The target is a BTB domain-containing protein from Heteroderinae, the cyst nematodes. The site is a mostly helical surface edged by loops, where nonpolar side chains lie among charged ones. A 65-residue minibinder meets it with its second and third helices.

Target sequence: MSNSSSSNSRRKRLLNTGNGADVHFLVGEGDEKELLPAHKALLGTASDVFEAMFRFDAQNAPAAAAAAGTVPSEVIEPVEVPDVEVGAFKAILAFIYADDLRALNGDNAIAVLYAAKKYDVAGLVKFLCELFHREAEQCFCRI

Starting binder sequence: DIMEELVKKVEEVADEYEEEGIISKRMAKDSKRLIRFLYSEGDDEEAFYFAVKLVFFFFELDKQQ

All structures and binding changes here are computed rather than measured, and come from how a structure prediction model rates each variant's interface.

At the start, binder helix 2 runs from target loop residues D83 and E85 along the helical stretch from I110 to K118. Binder helix 3 shares that stretch and also covers target C129 to C139. Each step makes one mutation in the working design, the best binder so far.

Step 1, R26I in helix 2, gives a predicted loss. Binder R26 lies against target E85 and forms a salt bridge with it. Isoleucine has no charge to continue that pairing, which may explain the loss, although the variant's placement is too uncertain to assign new contacts.

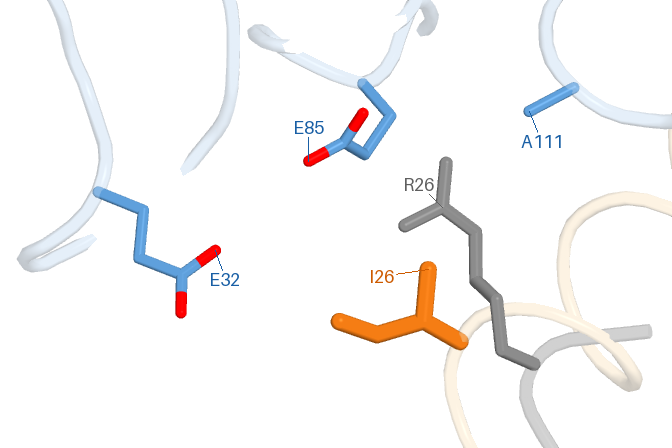
R26I near target E32, E85 and A111, with the old side chain in gray, the new one in orange and target residues in blue. Here and below, any dashes link polar atoms that lie close in one sampled model; the description keeps to bonds found in a majority of the models.

Step 2 tries R26S, and computed binding goes down. Serine is polar but short and neutral, so polarity alone seems no substitute for the salt bridge to target E85. No reliable pose emerges.

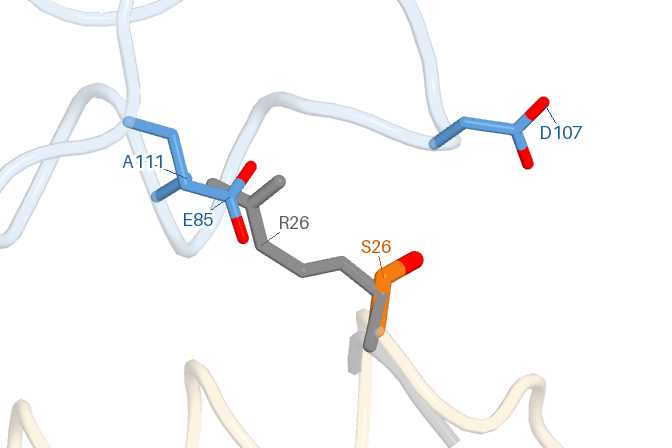
R26S with target E85, D107 and A111.

In step 3, R33Y in helix 2 brings a large predicted loss. Binder R33 hydrogen-bonds to the backbone of target D83 and rests against both D83 and Y114. A rigid tyrosine probably cannot reproduce this combination of flexible reach and hydrogen bonding, though its own contacts are unresolved.

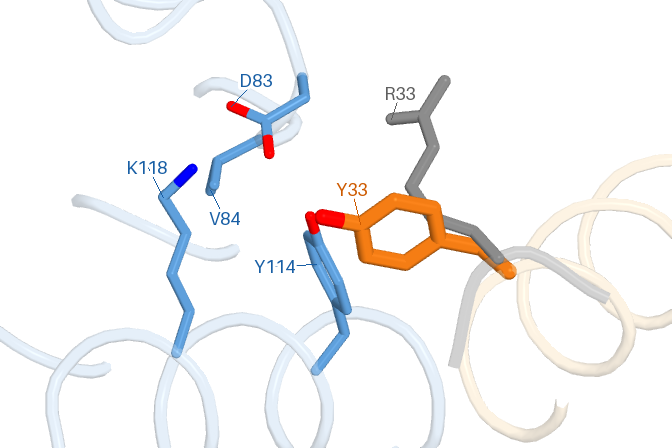
R33Y, laid onto the earlier design's pose, with target D83, V84, Y114 and K118.

With R26E in step 4, computed binding falls. The variant has no dependable pose, but glutamate would face target E85 with a like charge. Nonpolar, polar and acidic replacements all lose here, suggesting that the missing arginine is the common cause.

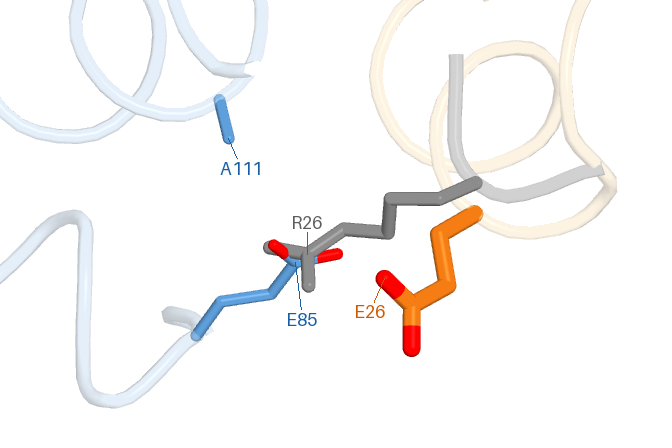
R26E with target E85 and A111.

Step 5 makes Y49R in helix 3, and computed binding drops sharply. Binder Y49 sits against target C129, a small, fairly nonpolar residue that plausibly suits a ring better than a charged group. Where the arginine would settle is unclear.

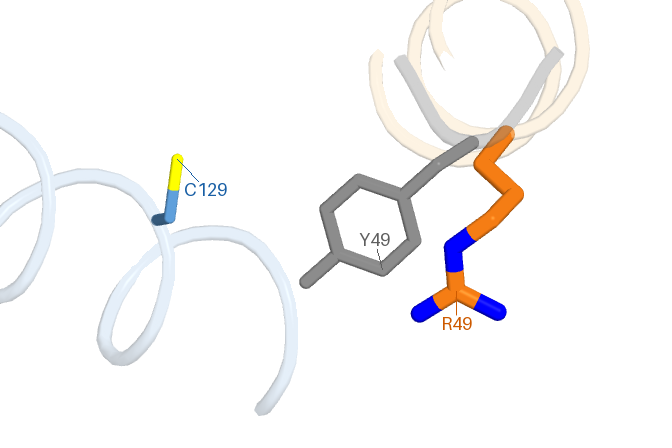
Y49R with target C129.

Step 6, E60R in helix 3, leaves computed binding about the same. Binder E60 lies close to the like charge of target E135, whereas arginine lies against E135, forms a salt bridge with it and hydrogen-bonds to target Q138. These favorable-looking contacts do not explain the flat result, and the mutation is not kept.

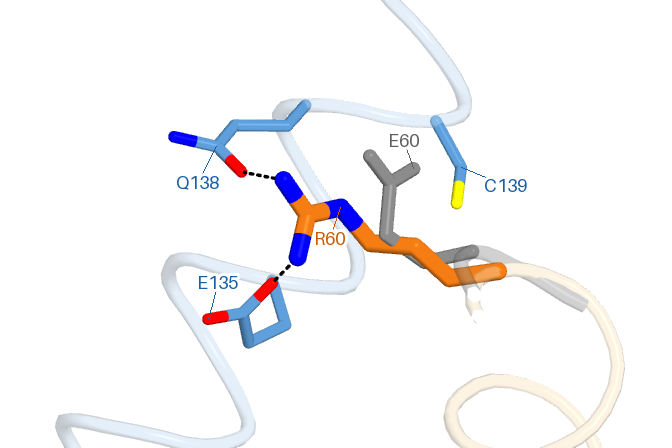
E60R with target E135, Q138 and C139.

F56M, in step 7, makes little predicted difference. On helix 3, binder F56 contacts target A136; methionine keeps that contact and also reaches target F140. Either nonpolar side chain appears adequate, and F56 stays.

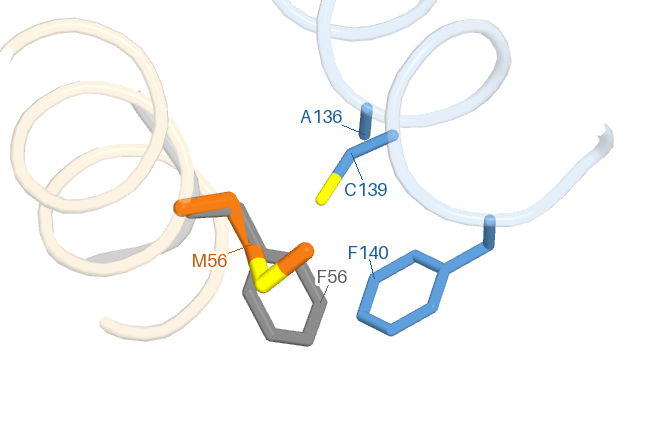
F56M with target A136, C139 and F140.

Step 8 introduces K53R in helix 3 and yields a predicted loss. Binder K53 lies along target F132 and H133 and hydrogen-bonds to the histidine. Arginine preserves the charge, so its bulkier tip may be the difficulty, but there is no trustworthy pose to confirm this. The starting binder remains the working design.

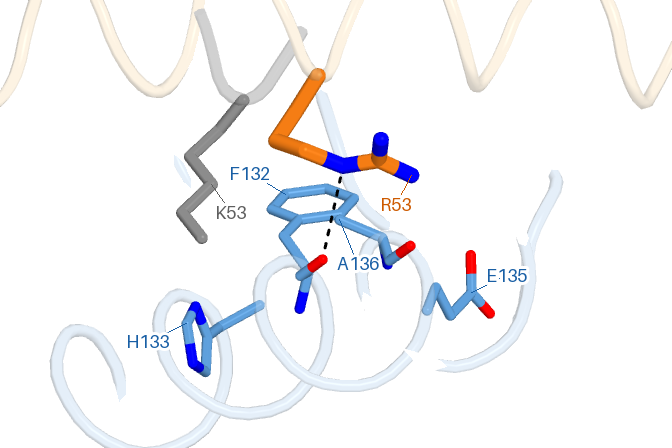
K53R with target F132, H133, E135 and A136.

Step 9, E60L, produces a large predicted gain and becomes the working design. Leucine removes the like charge near target E135 but makes no steady target contact itself. The pose shifts: binder L34 meets target I110, binder F50 meets target F132, and binder D44 replaces E46 in the salt bridge to target K117. Binder R26 loses its packing against target E85, and binder K53 its hydrogen bond to target H133. E60R also removed the repulsion, without a gain, so charge relief alone is an unlikely explanation. Leucine may instead favor a better seating of the helices.

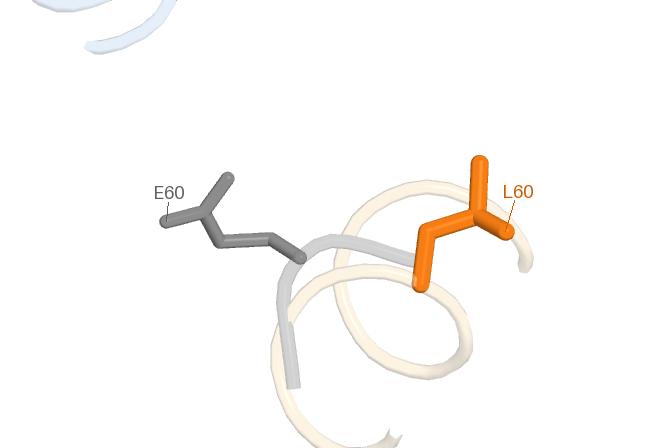
E60L, with the old binder laid onto the new pose.

In step 10, L38N in helix 2 sends computed binding far down. Binder L38 rests against target K117, whose side chain is hydrocarbon up to its charged tip. Polar asparagine is probably a poor partner for that stem, though the variant cannot be placed with confidence.

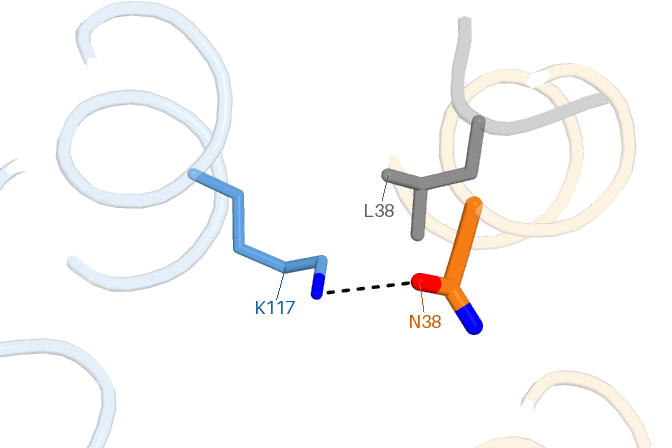
L38N with target K117.

Step 11 tests F57Y in helix 3, and the result is a large predicted loss. Binder F57 contacts target F132 and C139; tyrosine contacts target I110 and F132 and hydrogen-bonds to the backbone of target G106. The pose shifts, restoring the contacts of binder E46 with target K117 and binder L54 with target I110, but undoing those that binder L34, D44 and F50 gained in step 9. The rearrangement, or the cost of burying a hydroxyl, may outweigh the new hydrogen bond in this design.

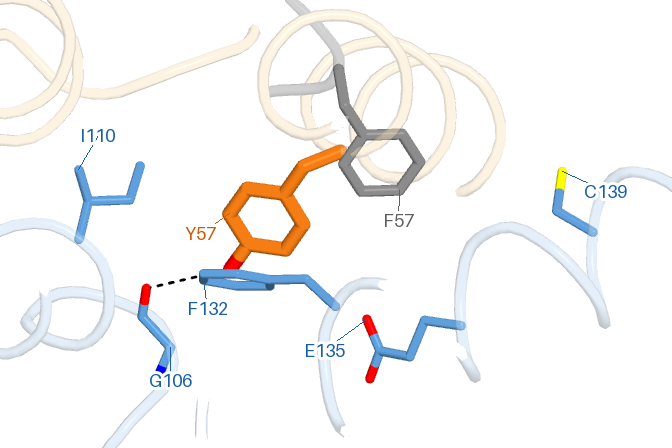
F57Y with target G106, I110, F132, E135 and C139.

With F58N in step 12, computed binding falls steeply. From helix 3, binder F58 covers target G106, A109 and I110, while asparagine reaches only I110. A smaller, polar residue likely leaves this nonpolar patch poorly covered.

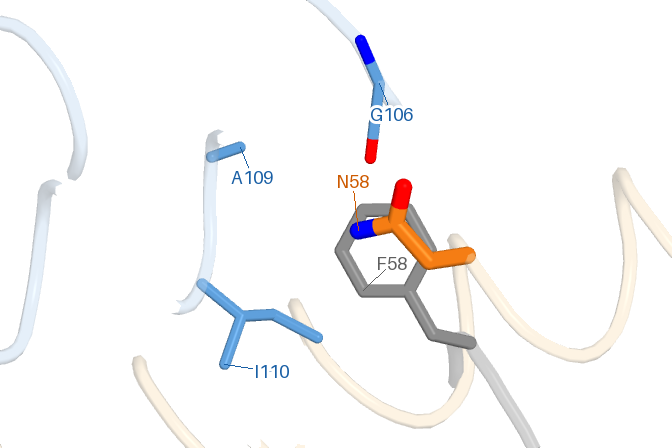
F58N with target G106, A109 and I110.

Step 13, K53L, gives a predicted gain and joins E60L in the working design. Binder K53 only grazes target F132 by this point, whereas leucine packs against the ring. The pose shifts again: binder M27 meets target D107, binder L34 trades target I110 for K117, binder E46 takes back the K117 salt bridge from D44, and binder F50 leaves target F132. Together with K53R, this suggests that a compact nonpolar residue suits position 53 better than a long, charged one. The same contacts were lost in step 11, so their loss alone cannot explain that outcome.

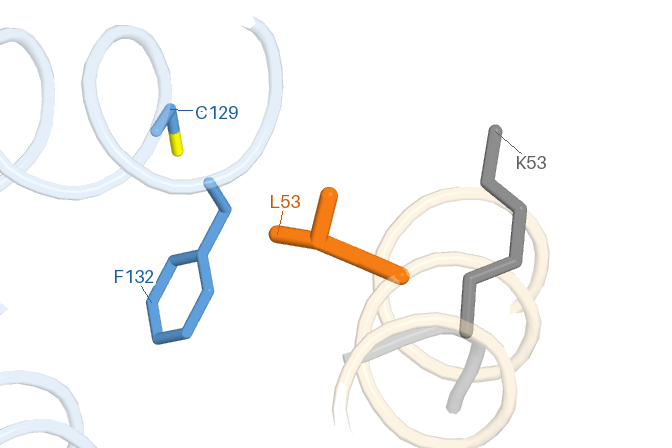
K53L with target C129 and F132.

In step 14, L38V raises computed binding and is carried forward. Valine only brushes target K117, where leucine was packed against it, and binder E41 gains a salt bridge to that lysine. The shorter side chain may make room for the charge pair. Asparagine is also small yet lost heavily in an earlier design, so staying nonpolar probably matters too.

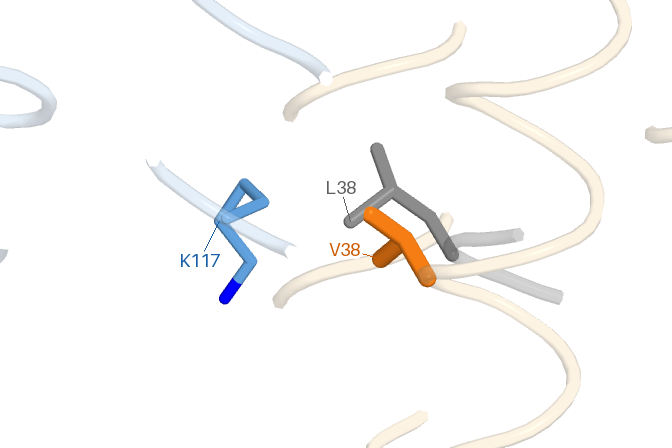
L38V with target K117.

Step 15 repeats F57Y on the current working design, and computed binding is essentially unchanged. Both rings contact target I110 and F132, and tyrosine again hydrogen-bonds to the backbone of target G106. This time the pose holds, which may be why the mutation is tolerated. The added bond brings no evident benefit, and F57 stays.

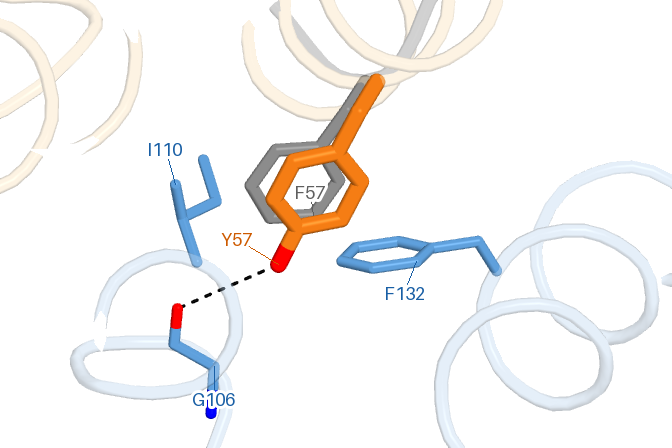
F57Y with target G106, I110 and F132.

Step 16, Q64R near the end of helix 3, gives neither a predicted gain nor a loss. Neither side chain has a lasting contact with the target, consistent with a position outside the interface, and Q64 is retained.

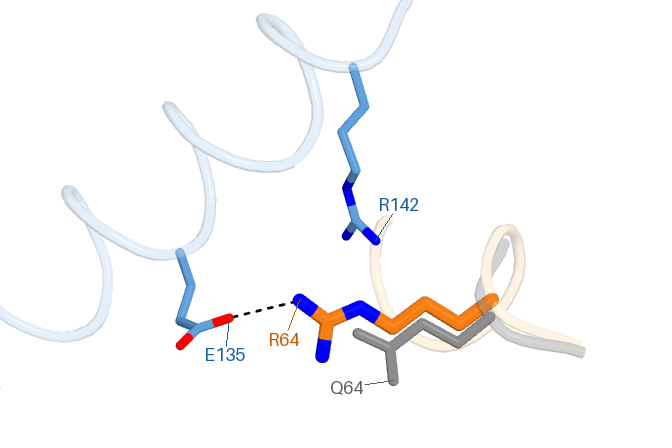
Q64R with target E135 and R142.

The best design overall is L38V/K53L/E60L, with a large predicted gain over the start and a confidently modelled interface.

Final binder sequence: DIMEELVKKVEEVADEYEEEGIISKRMAKDSKRLIRFVYSEGDDEEAFYFAVLLVFFFFLLDKQQ

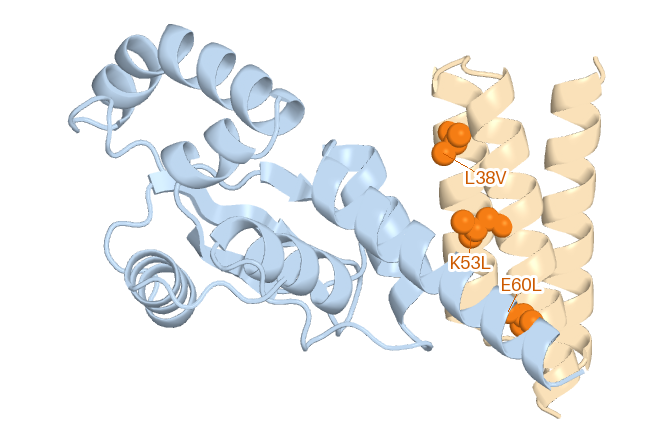
The final complex, with the target in pale blue, the binder in pale orange and side chains that differ from the start as orange spheres.

The predictions favor a binder with a nonpolar core that covers target I110, L113, Y114, C129 and F132. Binder L34, F37, F50 and L54 contribute to it, though none was varied. Along helix 3, the favored residues are tyrosine at 49, leucine at 53 against target F132, phenylalanine or methionine at 56, and phenylalanine at 57. Phenylalanine is also preferred to asparagine at 58, although its contacts belong to an intermediate pose. Leucine at 60 gives the largest predicted gain and ends up against target E135 and C139.

Around that core, the predictions favor binder R26 paired with target E32 and E85, and binder R33 reaching the backbone of target D83. Near target K117, they favor a small nonpolar residue at binder position 38, with acidic partners at 41 and 46. They argue against replacing either arginine, putting asparagine at 38 or 58, or putting arginine at 49 or 53. An extra polar contact is not enough by itself: the salt bridge from R60 and the hydrogen bond from Y57 both appear in the models without improving computed binding.